Mutational analysis of a minibinder against a bacterial protein adenylyltransferase

The target was a bacterial protein adenylyltransferase, modeled with this sequence: MGIHKYLFQDVYTWAGKVRIVEISKAGKQFLPTSAFDTGFAYVDKLIGEYRKIDKKDLPAIARKLAEILDNINYLHPFREGNGRVQREFLRVLAREKSMILNLNPPDNSKIYKQYMRGTIEGDVGQLTDLILTCFKNKFDN

The starting binder had this sequence: DNAILFLAILARVILEEFPRSTKEVIEILKEIAELKKNGMSPKDARRIFYKLMEILEKADEESQ

This is the structural model for those sequences.
Amino acid sequence: MGIHKYLFQDVYTWAGKVRIVEISKAGKQFLPTSAFDTGFAYVDKLIGEYRKIDKKDLPAIARKLAEILDNINYLHPFREGNGRVQREFLRVLAREKSMILNLNPPDNSKIYKQYMRGTIEGDVGQLTDLILTCFKNKFDN
Amino acid sequence: DNAILFLAILARVILEEFPRSTKEVIEILKEIAELKKNGMSPKDARRIFYKLMEILEKADEESQ
């Protein structure tokens, strides 16, 4: 309940959620304890599952990366300045499968816009399609 | 056991992206390794997470 509102407040400064955001900003560590513990366990589960995926199974890799992205955004929505860390987190994971993933390429602003929209909306399906498109349009280096 | 994968990757990302924080992040990685030996409790995972977020906020401010 409150965690989803927390996500939207960090991205767009949602006016109806100012009290929750202000508490989080003031405390820097405000989240319900049970939500943290559940979220940590779930993200670790997703990463463990990711590491078992055959590196030739690009659709499964893209889906799991999208799920991981959505769930780390749920735990701690990185502010605009920290959005790079979120993208680098996924880049590190993609490299484990010998894939290059750039969600903010300088030569294609549509990629970054779709990434931003997918993270704001929590649209795992759209994020999956985006990641998979990024994989299929480039040769691995 | 909780959050070990997530926290280790997060620490690695901060280490790679913010080299001025290397000393602080290495100490946290050592702490994660010690906590792993006995099973990381949820309380320990939250404490480590907030330490990493504190480093990240400082590093991000310096890079702006």
């Amino acid at each position: 309940m409150g965690i989803h509102k927390y996500l939207f407040q960090d991205v767009y400064t949602w006016a109806g959620k100012v009290r929750i955001v202000e508490i989080s900003k003031a405390g820097k560590q405000f989240l319900p304890t049970s939500a943290f513990d559940t979220g940590f366990a779930y993200v670790d589960k997703l990463i463990g599952e990711y590491r078992k995926i055959d590196k030739k199974d690009l659709p499964a890799i893209a889906r799991k990366l999208a799920e991981i992205l959505d769930n780390i955004n749920y735990l701690h929505p990185f502010r605009e300045g920290n959005g790079r860390v979120q993208r680098e987190f996924l880049r590190v994971l993609a490299r484990e499968k010998s894939m290059i993933l750039n969600l903010n390429p300088p030569d294609n602003s549509k990629i970054y816009k779709q990434y931003m929209r997918g993270t704001i909306e929590g649209d795992v399906g759209q994020l999956t399609d985006l990641i998979l498109t990024c994989f299929k349009n480039k040769f691995d280096n | 056991d909780n959050a070990i994968l997530f926290l280790a990757i997060l620490a690695r990302v901060i280490l790679e992206e913010f080299p001025r924080s290397t000393k602080e992040v290495i100490e946290i990685l050592k702490e994660i390794a010690e906590l792993k030996k006995n099973g990381m409790s949820p309380k320990d995972a939250r404490r480590i997470f907030y330490k990493l977020m504190e480093i990240l906020e400082k590093a991000d401010e310096e890079s702006q």

All structures and effects on binding were computed predictions, not measurements.

The first mutant, P42V, was predicted to engage the target less well than the starting design. In helix 3 of the binder, valine rested against target D37 just as proline had, but the binder shifted as a whole. In its helix 1, I4 and L5 lost their backbone hydrogen bonds to target D44, while binder N2 took up contacts with target D44 and I47. Proline's rigid backbone may have helped set the original pose. The starting design remained the template, the best design so far and the basis for the next mutant.

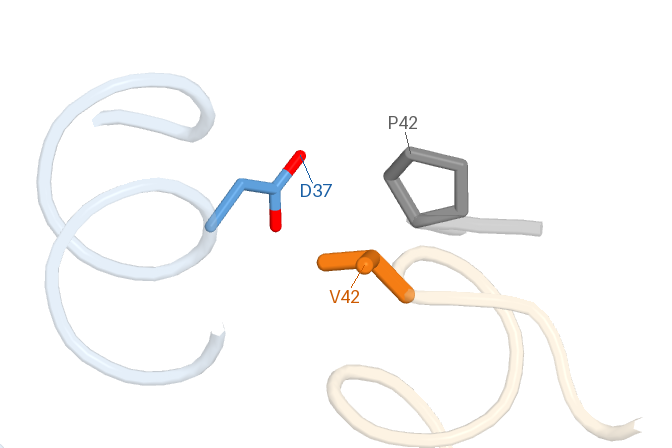
P42V beside target D37, with the old side chain in gray, the new one in orange and the target in blue. Throughout, dashed lines are the polar contacts of just the one model drawn; a bond that most other predictions lack is treated as absent in the text.

Against the target, F6W/E17K performed far worse than the template in the prediction, and the binder could not be placed reliably. In helix 1, F6 had sat among the hydrophobic target residues F40, V43, I72 and F89, and E17 had formed salt bridges with target R84 and R91. Tryptophan may have been too bulky for that pocket, and lysine would have faced two positive charges. Either could explain the loss, and neither was kept.

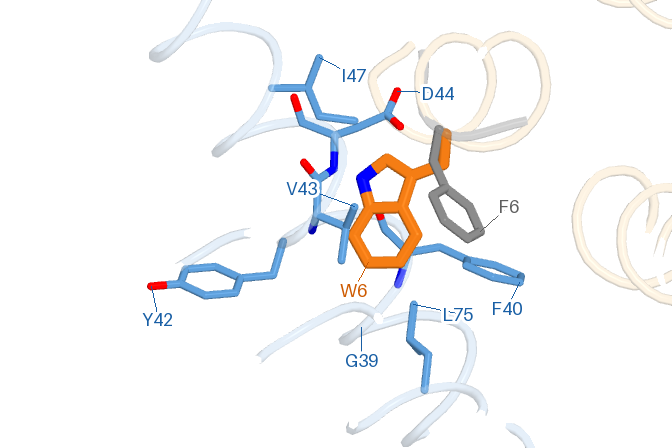
F6W laid onto the template's pose, among target F40, V43, D44, I47 and L75.

When D60Q was modeled, the complex was greatly destabilized and had no well-defined arrangement. Binder D60, toward the end of helix 3, had lain against target N82. That modest contact hardly explained so large an effect, although removing a negative charge near the target loop bearing R79 may have contributed. The template stood.

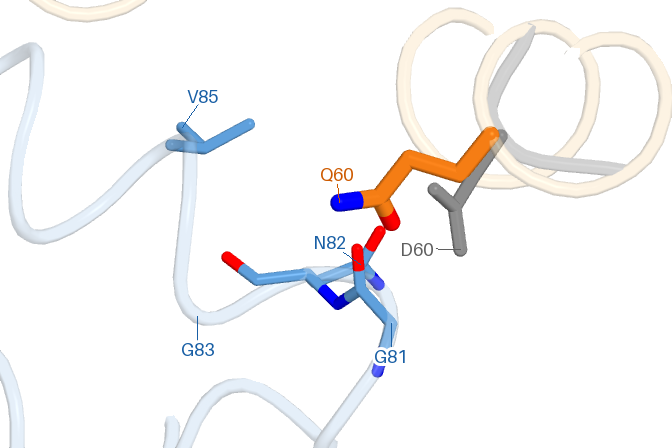
D60Q superimposed on the template's pose, near target G81, N82, G83 and V85.

Predicted affinity for the target improved after D1S/E16H. At the binder's N terminus, serine only grazed target D44, as aspartate had. In helix 1, the salt bridge from E16 to target R95 gave way to contact between H16 and target E88, and binder F6 additionally reached target L75. Both mutations removed a negative charge near a target acid, which may have outweighed the lost bridge, but their effects were not separated. D1S/E16H became the template.

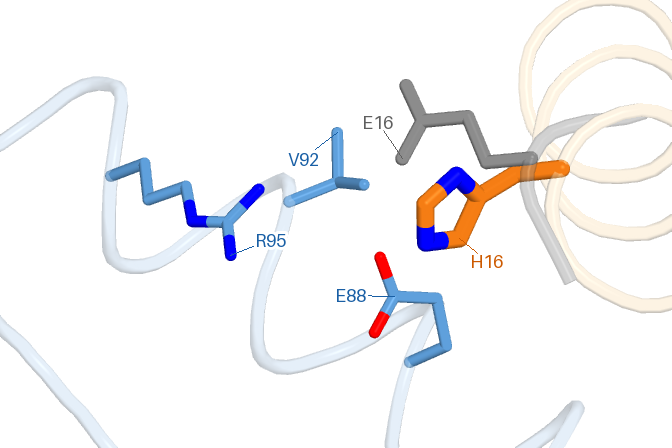
E16H with target E88, V92 and R95.

The predicted interface of L5A/P42K was worse than that of the new template. Binder L5 had leaned on target D44 and I47, whereas alanine retained only the backbone hydrogen bond to D44. Binder A3 also lost its own bond to that aspartate. In helix 3, K42 touched target D37 without forming a salt bridge. Reduced packing in helix 1 and the removal of proline were both plausible causes, and the pair was dropped.

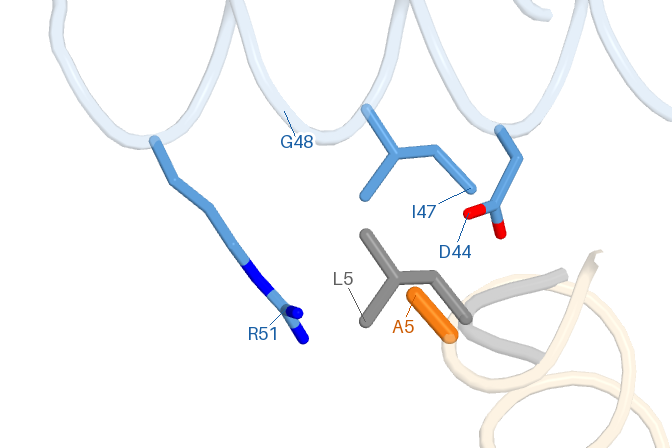
L5A opposite target D44, I47, G48 and R51.

F6K was a large predicted regression from the template and gave no dependable binding geometry. The binder's phenyl ring had been surrounded by target F40, V43, I72, L75 and F89. Lysine would have brought a charge into this nonpolar pocket, probably at a high cost in lost hydration. As a single mutation, it pointed directly to the importance of F6, which was retained.

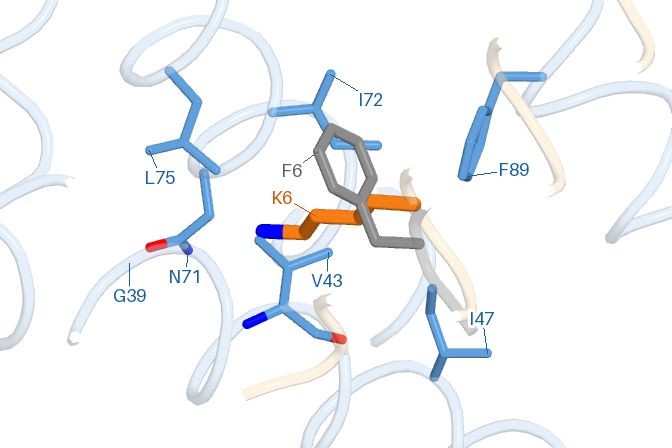
F6K laid onto the template's pose, among target V43, I47, I72, L75 and F89.

The V13T/F18I mutant's engagement with the target was predicted to fade sharply. In helix 1, V13 had contacted target V85, E88 and F89, and the similarly sized but more polar threonine lost F89. In the following binder loop, F18 had covered target R84 and V85, whereas isoleucine merely brushed N82 and R84. Both mutations appeared to thin the nonpolar cover around target V85, and neither was carried forward.

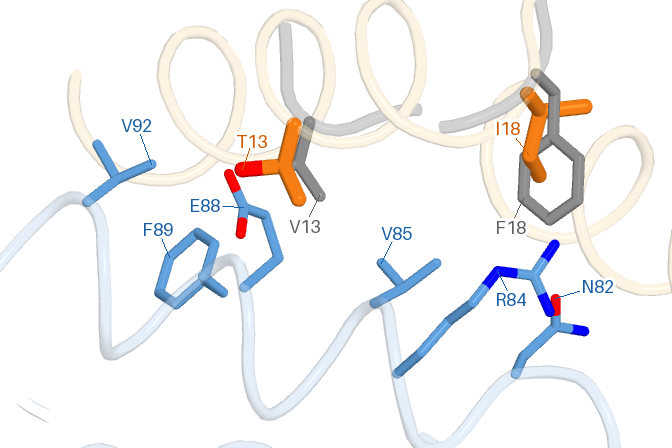
V13T/F18I with target N82, R84, V85, E88, F89 and V92.

I4Y/F49M performed far worse than the template when computed against the target. In helix 3, F49 had met target F36, F40 and H76, but methionine no longer reached F40, suggesting that a flexible chain suited this aromatic cluster less well than a ring. Binder Y4 made no persistent contact in place of the backbone bond from I4 to target D44. The pose moved, with binder L5 leaving target D44 and I47 and binder N2 engaging both, along with target R51. The loss could not be assigned to one mutation, and the template was unchanged.

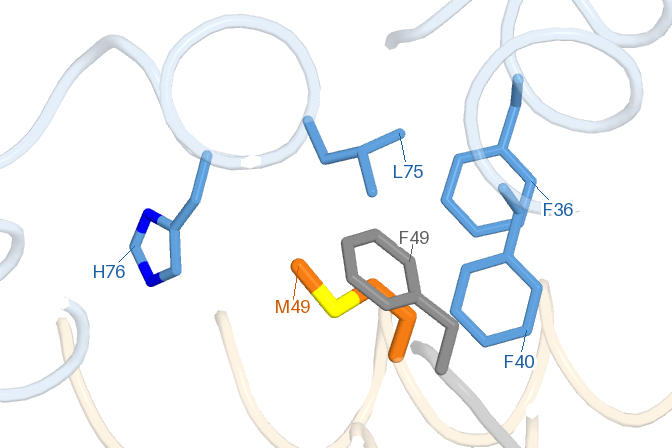
F49M among target F36, F40, L75 and H76.

When L10V was modeled, the complex was strongly destabilized, leaving the binder's position uncertain. L10, in helix 1, had made only glancing contact with target V85 and F89, so its contacts did not account for the result. Valine is shorter and less favorable in helices, and it may have disturbed the support for binder F6 and V13. Leucine was kept.

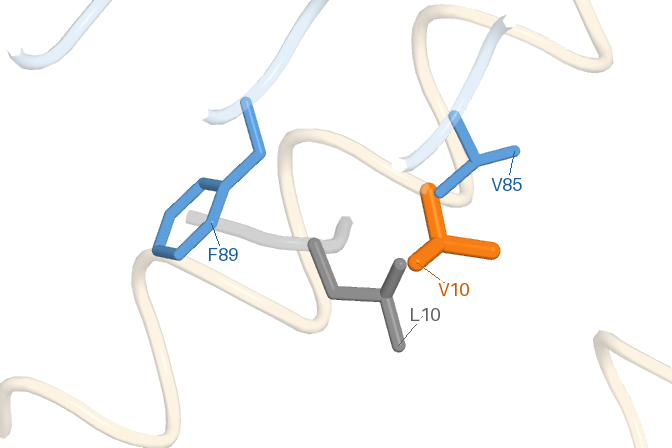
L10V near target V85 and F89.

Expected affinity was reduced after E17D/A45L. Binder E17 had lain against the like-charged target E88, while the shorter D17 formed a salt bridge with target R84. In helix 3, L45 added target F36 to alanine's contact with F40. Despite these local gains, the binder shifted, and A3, I4 and L5 lost their backbone bonds to target D44 as binder N2 moved in. The larger leucine may have displaced the binder, although it was not tested alone. Both mutations were discarded.

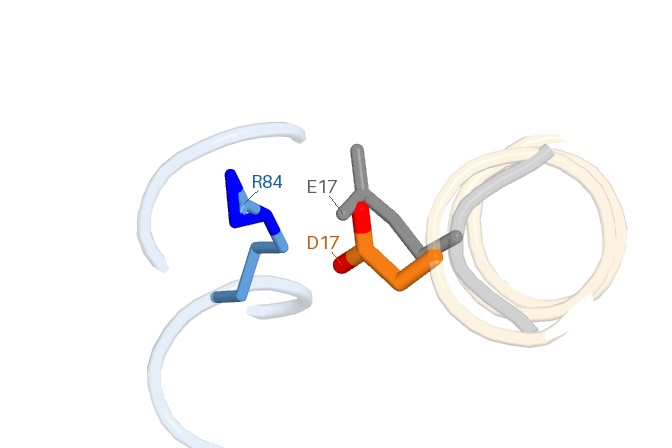
E17D beside target R84, with the template binder laid onto the new pose.

The interface computed for S1A/F18P was far worse than the template's, and no reliable pose emerged. Binder S1 had scarcely touched target D44, whereas F18 had rested on target R84 and V85. Proline both removed the aromatic ring and constrained the loop, making it the likelier cause. This agreed with V13T/F18I, though neither mutant isolated position 18. The template was retained.

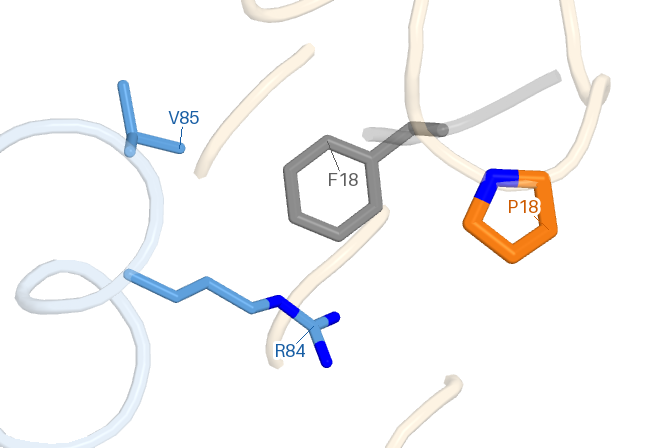
F18P superimposed on the template's pose, next to target R84 and V85.

A3G was a predicted improvement on the template. In the loop preceding helix 1, glycine gave up alanine's contact with target F40 but preserved the backbone hydrogen bond to target D44. No new contact explained the gain. Glycine's wider range of backbone angles may have let the start of the helix settle more comfortably around that aspartate. The template became D1S/A3G/E16H.

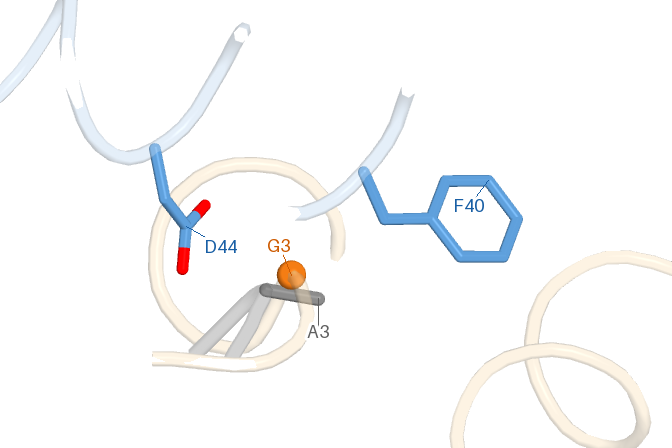
A3G with target F40 and D44.

The L5R/Y50T mutant's modeled engagement with the target weakened. Binder R5 kept leucine's contacts, reached target G48 and formed a salt bridge with target D44. However, both it and binder R12 lay close to the positive target R51, and binder G3 lost its bond to D44. In helix 3, T50 made no lasting contact where tyrosine had met target Q29. Charge repulsion, the smaller side chain at position 50, or both may have outweighed the new bridge. The pair was not kept.

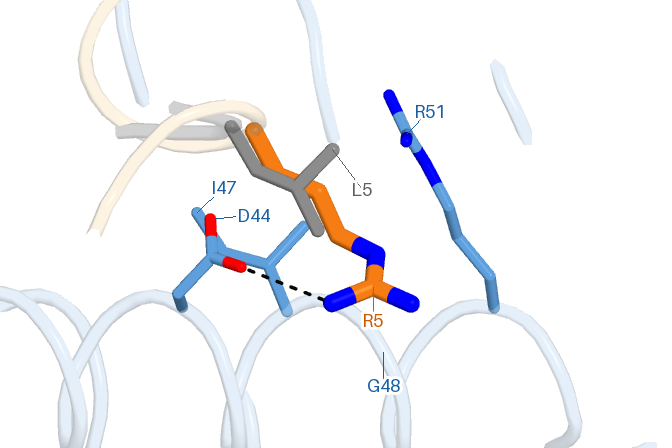
L5R opposite target D44, I47, G48 and R51.

Against the target, I4L/L5E was predicted to perform better than the template. Both positions retained their backbone bonds to target D44, and binder E5 still lay along target D44 and I47 while adding a salt bridge to R51. Binder I9 gained contacts with target V92 and L93, although binder F49 lost target H76. Glutamate plausibly supplied the packing that alanine had lacked and, unlike arginine, a charge complementary to R51. A contribution from I4L could not be excluded, and both mutations entered the template.

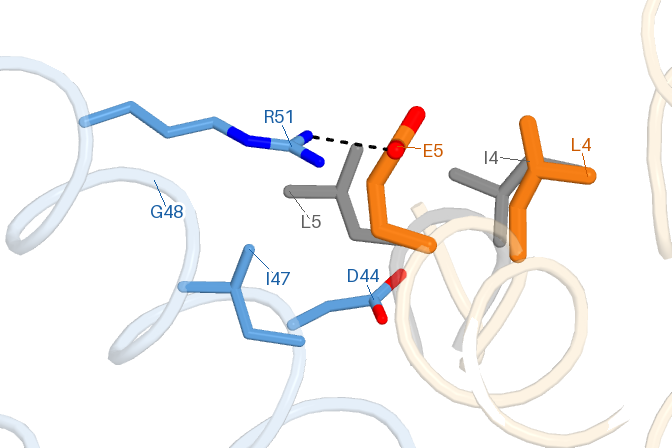
I4L/L5E with target D44, I47, G48 and R51.

When Y50F was modeled, the stability of the complex was essentially unaffected. In this template, binder Y50 only skimmed target K28, Q29 and F36. Phenylalanine settled against F36, while binder L56 lost contact with target H76. The tyrosine hydroxyl therefore seemed to contribute little, and the template was left as it was.

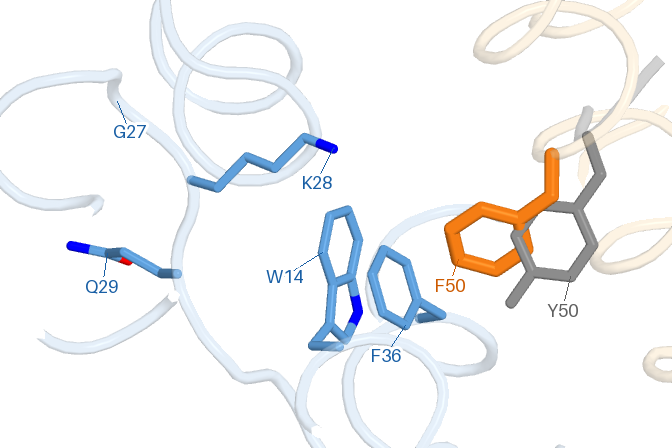
Y50F near target W14, G27, K28, Q29 and F36.

Predicted affinity after D60E was about the same as the template's. Binder D60 had been in marginal contact with target R79, E80 and N82. Glutamate only grazed R79, and binder F18 lost contact with target V85. Set beside D60Q, this suggested that negative charge mattered more than length here, although the two mutants came from different templates. D60E was not adopted.

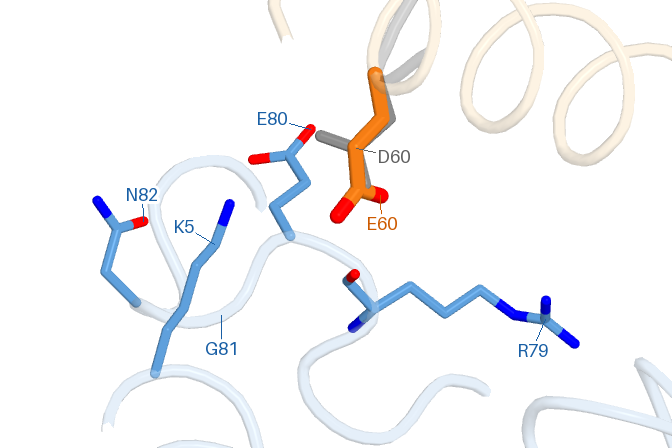
D60E near target R79, E80, G81 and N82.

The best design overall was D1S/A3G/I4L/L5E/E16H, which had a confidently modeled interface and was predicted to bind far better than the starting design. Its sequence was: SNGLEFLAILARVILHEFPRSTKEVIEILKEIAELKKNGMSPKDARRIFYKLMEILEKADEESQ

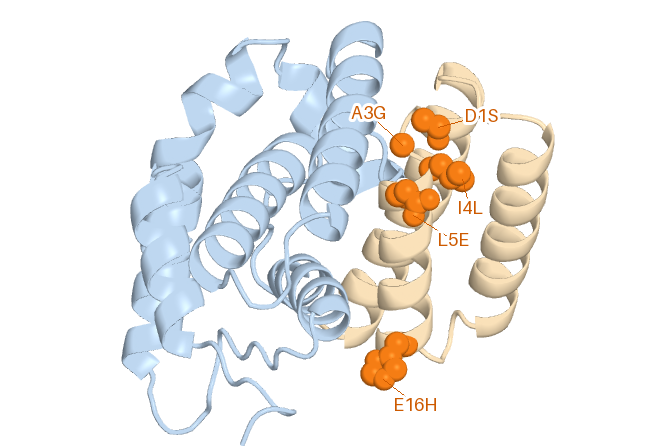
The final complex, with the target in pale blue, the binder in pale orange and the side chains that differ from the start as orange spheres.

Overall, the predictions favored a binder that laid two helices across the target's hydrophobic surface. Helix 1 placed F6 in the pocket formed by target F40, V43, I72, L75 and F89, with the aliphatic I9, L10 and V13 around target F89 and the aromatic loop residue F18 on target V85. Helix 3 set the aromatic F49 against target F36 and F40, the small A45 against F40, and P42 and the positive R46 at target D37.

Around this core, the predictions favored backbone hydrogen bonds from binder positions 3 to 6 to target D44, with glycine at position 3. The preferred designs had acids at binder positions 5, 17 and 60, near target R51, R84 and R79 respectively, and carried S1 and H16 in place of acids near target D44 and E88. Binder position 50 accepted tyrosine or phenylalanine. The clearest things to avoid were lysine at position 6, valine at 10 or 42, and a neutral amide at 60. Paired mutations also argued, less directly, against replacing the rings of F18 and F49, enlarging F6 or A45, making V13 polar, or placing positive charges opposite the target's arginines.